User: The target is a RelE/ParE family toxin of a type II toxin-antitoxin system from Nitrospirota, and the binder is a nanobody.

Target: MGWEVWLYQSVRGDSPIEAFLDDLPIKARAKCIAYLEALEEHGFELPRSFIAKLRGNIWELRPEWAGTEYRLFYVAMVGRRFVVLHAITKKSQKVKAKDIELAEARHNEILERWHHETTPPIRPRTE

Starting nanobody: EVQLVESGGGTVQPGGSLRLSCEVSGTISGINILGWDRQAPGKQRELVATITRYGRAGYADSVKGRFAISRDKDKNTVYLEMNNLKPEDTAVYYCDVYSLDIRTGRDTHSWGQGTQVTVSS

Backbone model:
Amino acid sequence: MGWEVWLYQSVRGDSPIEAFLDDLPIKARAKCIAYLEALEEHGFELPRSFIAKLRGNIWELRPEWAGTEYRLFYVAMVGRRFVVLHAITKKSQKVKAKDIELAEARHNEILERWHHETTPPIRPRTE
Amino acid sequence: EVQLVESGGGTVQPGGSLRLSCEVSGTISGINILGWDRQAPGKQRELVATITRYGRAGYADSVKGRFAISRDKDKNTVYLEMNNLKPEDTAVYYCDVYSLDIRTGRDTHSWGQGTQVTVSS
Repeated sequence: MGWEVWLYQSVRGDSPIEAFLDDLPIKARAKCIAYLEALEEHGFELPRSFIAKLRGNIWELRPEWAGTEYRLFYVAMVGRRFVVLHAITKKSQKVKAKDIELAEARHNEILERWHHETTPPIRPRTE
Repeated sequence: EVQLVESGGGTVQPGGSLRLSCEVSGTISGINILGWDRQAPGKQRELVATITRYGRAGYADSVKGRFAISRDKDKNTVYLEMNNLKPEDTAVYYCDVYSLDIRTGRDTHSWGQGTQVTVSS
């Protein structure tokens, strides 16, 4: 039984993760998407070179292309869903605290918006 | 070992269309990305289009809106529909596959022998 991958969606209906992916070089974008597909298939069974736990409930997916490292931060939620909260191009050896904090803030925002009748707090990764 | 065989190349007039096909044989496992590259005489090989396992496509700016990549998951076949062809699209087109073995972390990148596309007035 696989997982579903969903993306954080702002109150205005925008997805910062989709914007991030659309701005990447074509092969880097393809690599990030393929990693998300692997997350859907394997979940927590992916090796440590692919995923790592950061703090609290926040995990990172670790795609790499041509020496450039990317990080997609996600959380597991009810219904066998992973929700991608934030995405970065990693510019140093360490993930910055501000990026983990943004992921945590978006997770809390999703929880606060979960039962609203307006714009849903998450959208499916695929069409 | 993966083998790739391209077909569907040819000569067309500017504004014309072609559909390339690529049959991929052998085992594709793990993380995989299929796609098309091209190489014009005297130029570096360049990426044209990519497609993921679930059909998410990506395109080079030079072909966006004119080319469409697709795959048939049942037959391991990749297609490139090329519309409104221009002389600068003239090149040998290569089907390719990138695979990353989840268990070992080992990757491979394979290309076919290519198919010639010529756009001439």

How does this design sit?

Expert: Every structure and binding verdict here comes from computation, not experiment. Numbering is sequential along each chain, not an antibody scheme.

The nanobody lies along the target's helical stretch from Ile26 to His42. In CDR1, Ile31 and Ile33 cover its middle. In CDR2, Thr52 hydrogen bonds to target Glu37 and Arg53 pairs with target Glu41. In CDR3, Asp96 pairs with target Lys27, while Leu100 and Ile102 reach a hydrophobic patch around target Phe50.

User: What does Gly58Leu do in CDR2?

Expert: It is predicted to bind better and becomes the parent, the design that further mutations build on. Glycine only grazes target Ile26 and Arg29, whereas leucine rests against both, plus target Ala30 and Ile33. Covering this largely nonpolar surface probably outweighs a lost backbone hydrogen bond to target Arg29. Binder Arg56 also stops crowding that like charge.

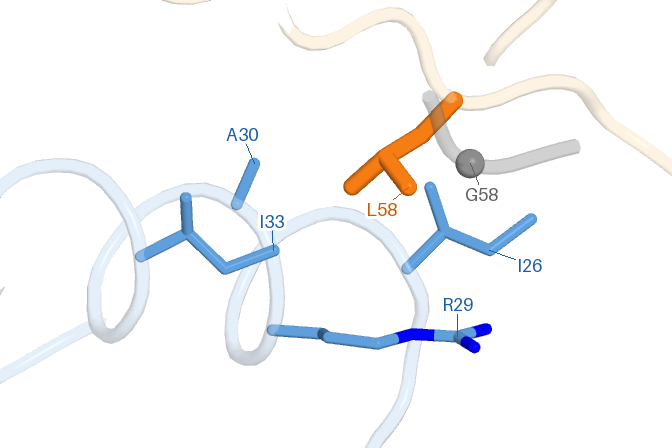
Gly58Leu beside target Ile26, Arg29, Ala30 and Ile33, with the old side chain gray, the new one orange and target residues blue. In every panel, a dashed line is a polar contact in that particular model; the text counts only contacts that most of the models share.

User: And Thr52Arg?

Expert: Predicted binding is sharply reduced, so Thr52 stays. Threonine touches target Ile33 and hydrogen bonds to target Glu37; with arginine, the nanobody has no reliable placement. Despite the nearby acid, the site may be too tight for a long side chain.

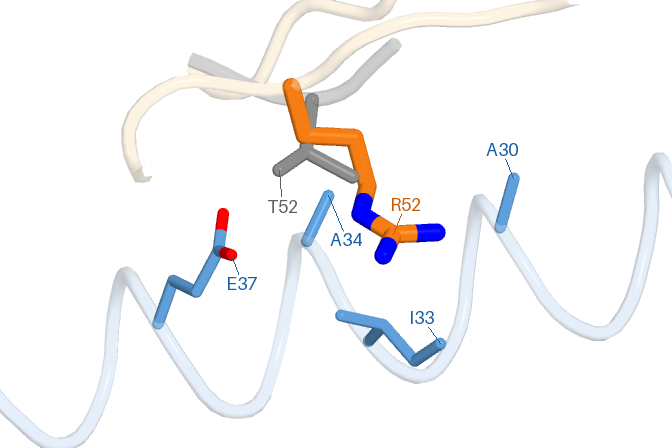
Thr52Arg, laid onto the parent's pose, with target Ala30, Ile33, Ala34 and Glu37.

User: What about Arg56Ile with Tyr98Phe?

Expert: The pair is computed to be favorable and is carried forward. Ile56 keeps the contact with target Ile33 without placing a positive charge near target Arg125. In CDR3, Phe98 still touches target Trp65 but gives up tyrosine's contact and hydrogen bond with target Lys31. Relief of repulsion is plausible, though neither mutation is tested alone.

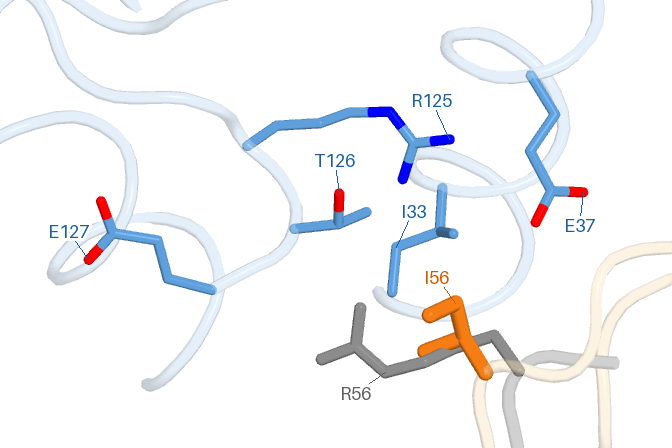
Arg56Ile with target Ile33, Glu37, Arg125, Thr126 and Glu127.

User: How does Ile33Trp fare in the nanobody?

Expert: It is predicted to bind worse and is dropped. Isoleucine sits against target Ala30, Lys31 and Ala34; tryptophan keeps Ala30 but otherwise meets target Lys27 and Trp65. Binder Ile31 loses target Ala34 and Ala38, suggesting the ring shifts CDR1.

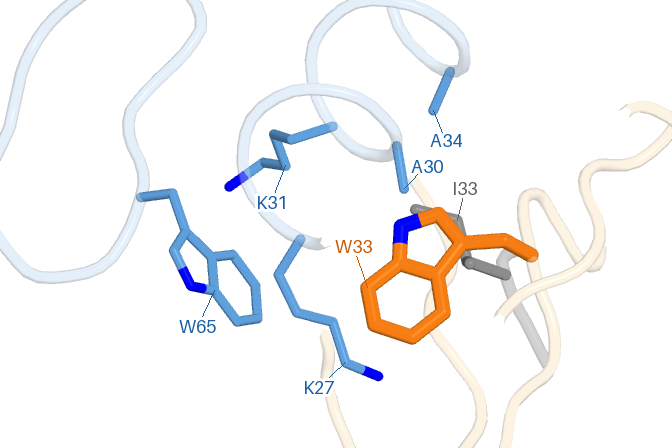
Ile33Trp with target Lys27, Ala30, Lys31, Ala34 and Trp65.

User: Gly30Pro together with Asp107Ala?

Expert: This design is computed to be unfavorable, so the parent stands. Binder position 30 makes no lasting contact either way. Ala107 removes a salt bridge to target Lys31, but also a repulsion from target Glu64. Either the lost bridge or proline's stiffening of CDR1 could be responsible.

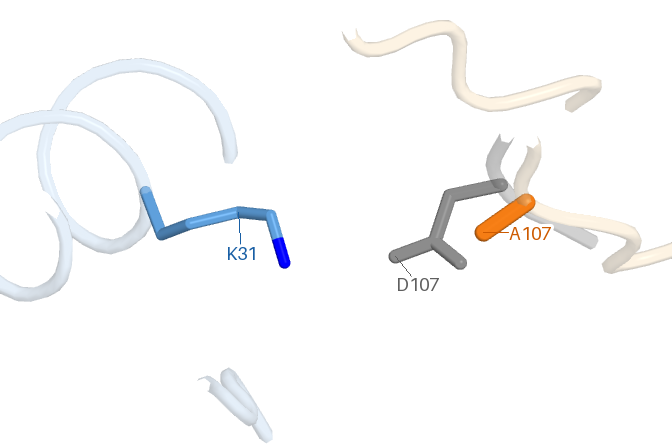
Asp107Ala with target Lys31.

User: Arg53Lys with Tyr59Arg?

Expert: Predicted binding is essentially unchanged, and neither is kept. Lysine preserves the salt bridge to target Glu41, so either positive side chain seems to serve. Binder position 59 only brushes target Ile26 in both forms.

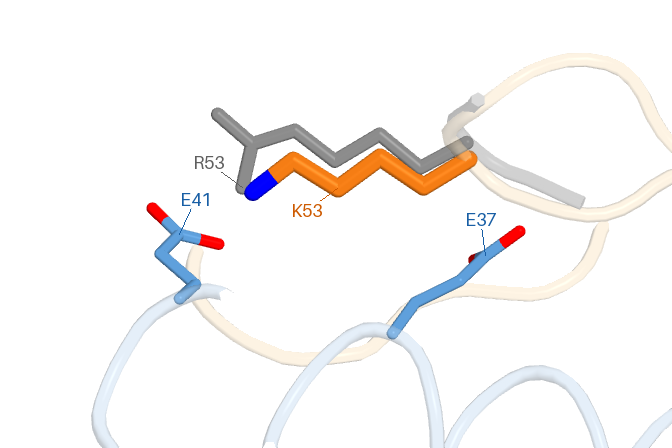
Arg53Lys with target Glu37 and Glu41.

User: What if Asp107Ala is paired with Tyr54Gly?

Expert: Predicted binding is improved, giving a new parent. Tyr54 leans on target Glu37 and hydrogen bonds to target Glu41; Gly54 instead bonds to Glu37 through its backbone, perhaps because glycine lets the loop settle closer. Ala107 again sheds both salt bridge and repulsion. Since it appears in designs with opposite outcomes, its partners probably matter, but its own effect remains unknown.

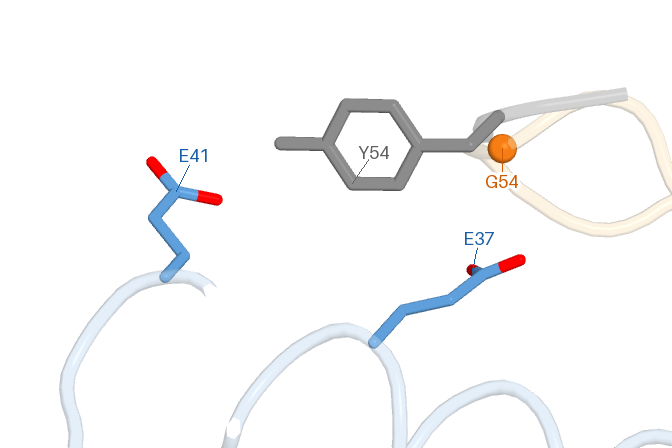
Tyr54Gly with target Glu37 and Glu41.

User: Tyr59Arg with Phe98Glu?

Expert: The design is computed to be about neutral and is set aside. Arg59 remains peripheral. Glu98 turns the ring's contact with target Lys31 into a salt bridge, but framework Asp37 loses its bridge to target Lys27, so gains and losses may cancel.

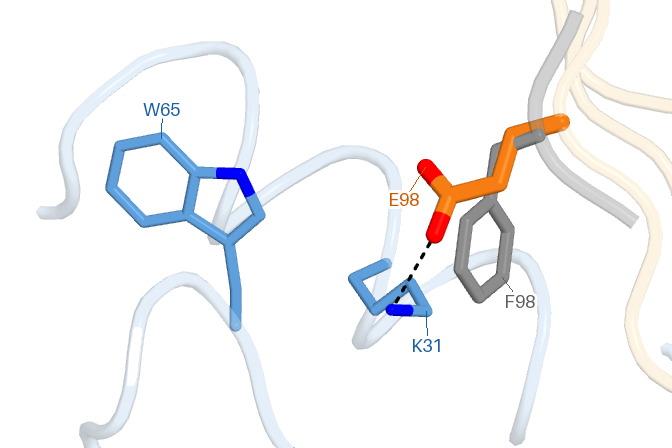
Phe98Glu with target Lys31 and Trp65.

User: Phe98Val with Asp101Ser?

Expert: It is predicted to bind about as well as the parent, which stays. Valine touches target Trp65 in place of Lys31, perhaps an even trade. Binder position 101 only skims target Phe50 with either residue.

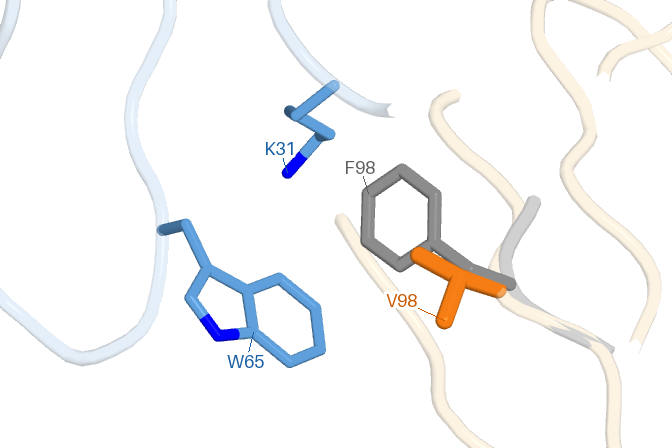
Phe98Val with target Lys31 and Trp65.

User: What does Ile33Trp do on this parent?

Expert: Here predicted binding is about unchanged, and isoleucine stays. Tryptophan trades target Ala34 for Lys27 and again loosens binder Ile31. This time binder Phe98 gains target Ala34 and Tyr35, and binder Arg53 gains a backbone hydrogen bond to target Glu37, which may compensate.

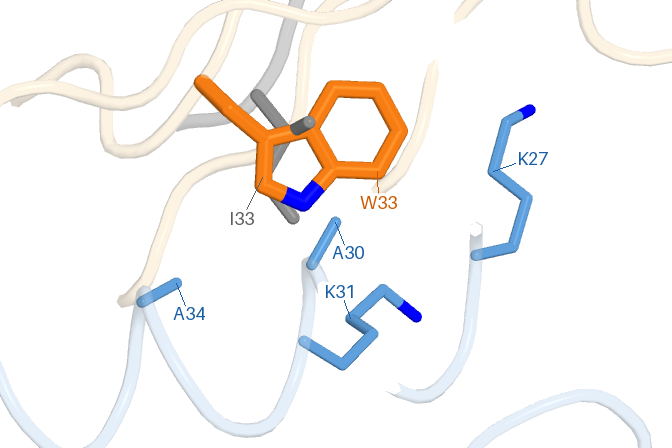
Ile33Trp with target Lys27, Ala30, Lys31 and Ala34.

User: Ile56Phe?

Expert: The mutation is computed to be neutral and is not kept. Both side chains lie against target Ile33, so the larger ring apparently adds little.

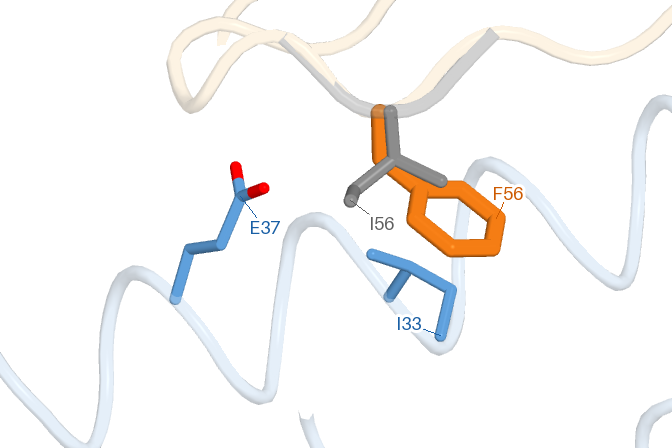
Ile56Phe with target Ile33 and Glu37.

User: Thr50Val with His109Met?

Expert: Predicted binding holds level, as does the parent. Valine, like threonine, scarcely reaches target Ile26 and Ala30. In CDR3, Met109 only grazes target Lys27 and Trp65, where histidine rests on Trp65. A new backbone hydrogen bond from binder Gly105 to target Ser49 brings no net gain.

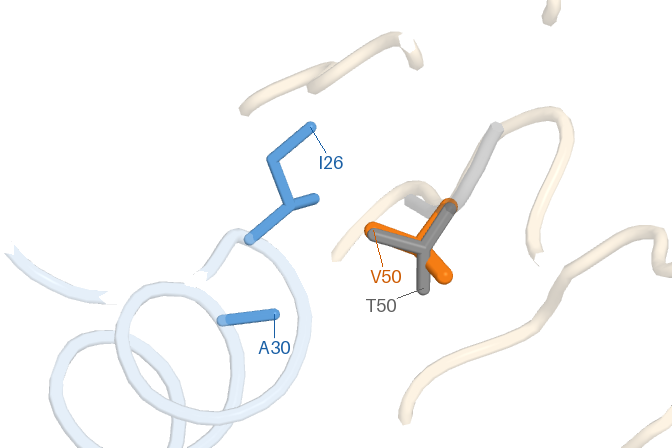
Thr50Val with target Ile26 and Ala30.

User: Ile31Leu with Gly55Arg?

Expert: Together they are computed to be neutral, and both are left behind. Leucine keeps target Ala34, Tyr35 and Phe50 but loses Ala38. Arg55 forms no salt bridge with target Glu37, staying as marginal as glycine.

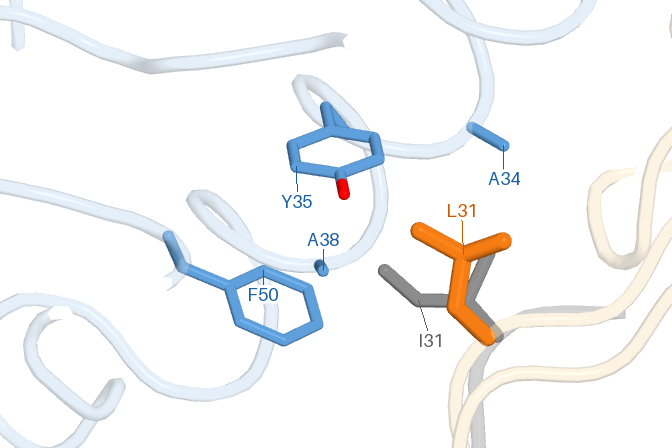
Ile31Leu with target Ala34, Tyr35, Ala38 and Phe50.

User: Ile102Leu?

Expert: It is predicted to bind much the same, so Ile102 remains. Leucine holds target His42 and Phe50 while losing Leu46. This patch seems to accept either branched shape.

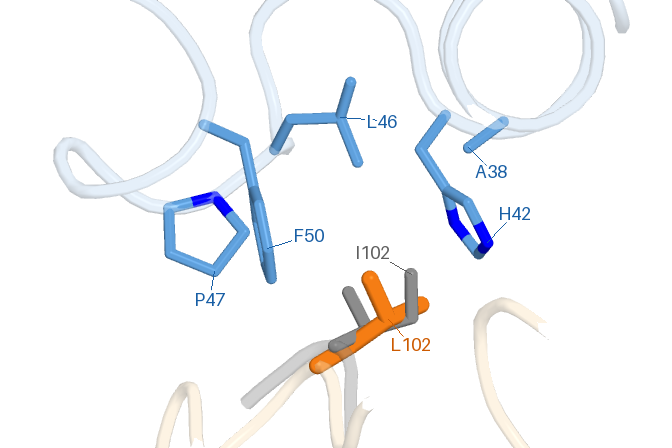
Ile102Leu with target Ala38, His42, Leu46, Pro47 and Phe50.

User: Ile31Thr with His109Leu?

Expert: Predicted binding barely moves, and the parent stays. The smaller threonine keeps target Ala34 and Ala38 but loses Tyr35 and Phe50, while Leu109 takes over histidine's contact with target Trp65. Binder position 31 appears tolerant.

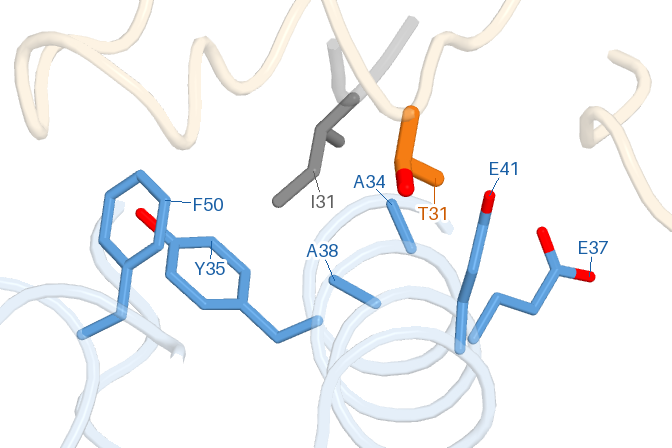
Ile31Thr with target Ala34, Tyr35, Glu37, Ala38, Glu41 and Phe50.

User: Leu34Met with His109Asp?

Expert: This design is predicted to bind better and becomes the parent. Binder position 34 has no consistent target contact before or after. Asp109 exchanges contact with target Trp65 for a salt bridge to target Lys31, and binder Phe98 gains target Tyr35, although binder Ile31 loses its hold. The bridge is a likely contributor, but an indirect effect of methionine cannot be excluded.

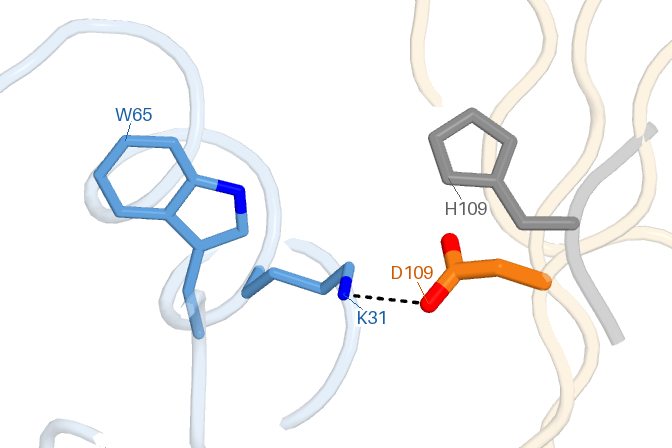
His109Asp with target Lys31 and Trp65.

User: Asp96Glu with Asp109Ala?

Expert: The pair is computed to be strongly unfavorable and is discarded. Glu96 still pairs with target Lys27, but Ala109 abandons target Lys31, and binder Phe98 loses target Tyr35. The missing bridge may explain the drop, though the longer glutamate could also strain the fit.

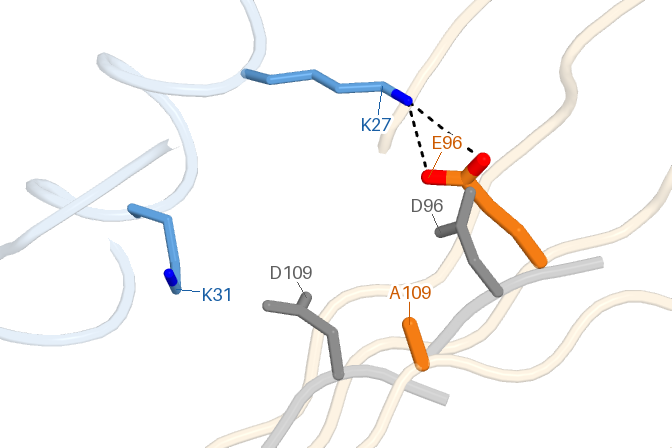
Asp96Glu and Asp109Ala with target Lys27 and Lys31.

User: And Phe98Leu?

Expert: Predicted binding is reduced, so Phe98 stays. Leucine keeps target Lys31 but misses Tyr35, and backbone hydrogen bonds to target Glu37 and Ser49 disappear elsewhere. The ring's reach seems useful in this parent, although designs with valine or glutamate there were level with an earlier one.

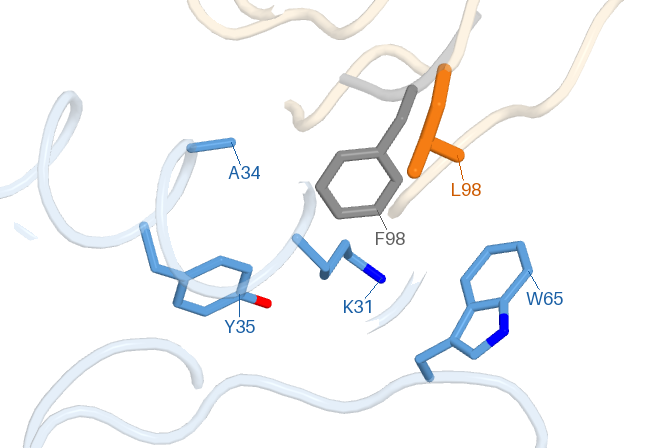
Phe98Leu with target Lys31, Ala34, Tyr35 and Trp65.

User: Which design comes out best overall?

Expert: The one carrying Leu34Met, Tyr54Gly, Arg56Ile, Gly58Leu, Tyr98Phe, Asp107Ala and His109Asp. It is predicted to bind far better than the start, with a confidently modelled interface.

Its sequence: EVQLVESGGGTVQPGGSLRLSCEVSGTISGINIMGWDRQAPGKQRELVATITRGGIALYADSVKGRFAISRDKDKNTVYLEMNNLKPEDTAVYYCDVFSLDIRTGRATDSWGQGTQVTVSS

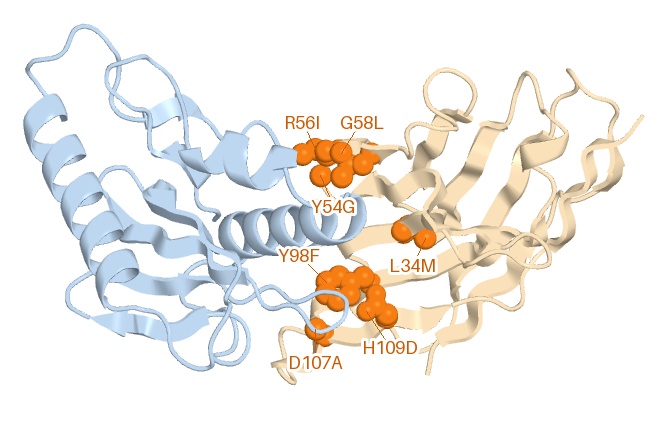
The final complex, with the target pale blue, the binder pale orange and side chains that differ from the start as orange spheres.

User: What does this target want from a binder?

Expert: The predictions favor nonpolar cover along the helix, with matching charges around it. Binder Ile33, Leu47 and Leu58 cover the stretch from target Ile26 to Ala34, and isoleucine or phenylalanine at binder position 56 meets target Ile33. Binder Phe98 spans target Lys31 and Tyr35, while Leu100 and a branched residue at 102 cover the patch around target His42, Pro47 and Phe50.

Target Lys27 and Lys31 suit acids, supplied by binder Asp37, Asp96 and Asp109. Target Glu41 suits a positive residue at binder position 53, and target Glu37 takes hydrogen bonds from the small Thr52 and the neighboring CDR2 backbone.

The predictions argue most against arginine at binder position 52 and against combining Asp96Glu with Asp109Ala. They also discourage leucine at 98 in the final design, tryptophan at 33, which never helps, and, more tentatively, positive charge at 56 near the target's arginines.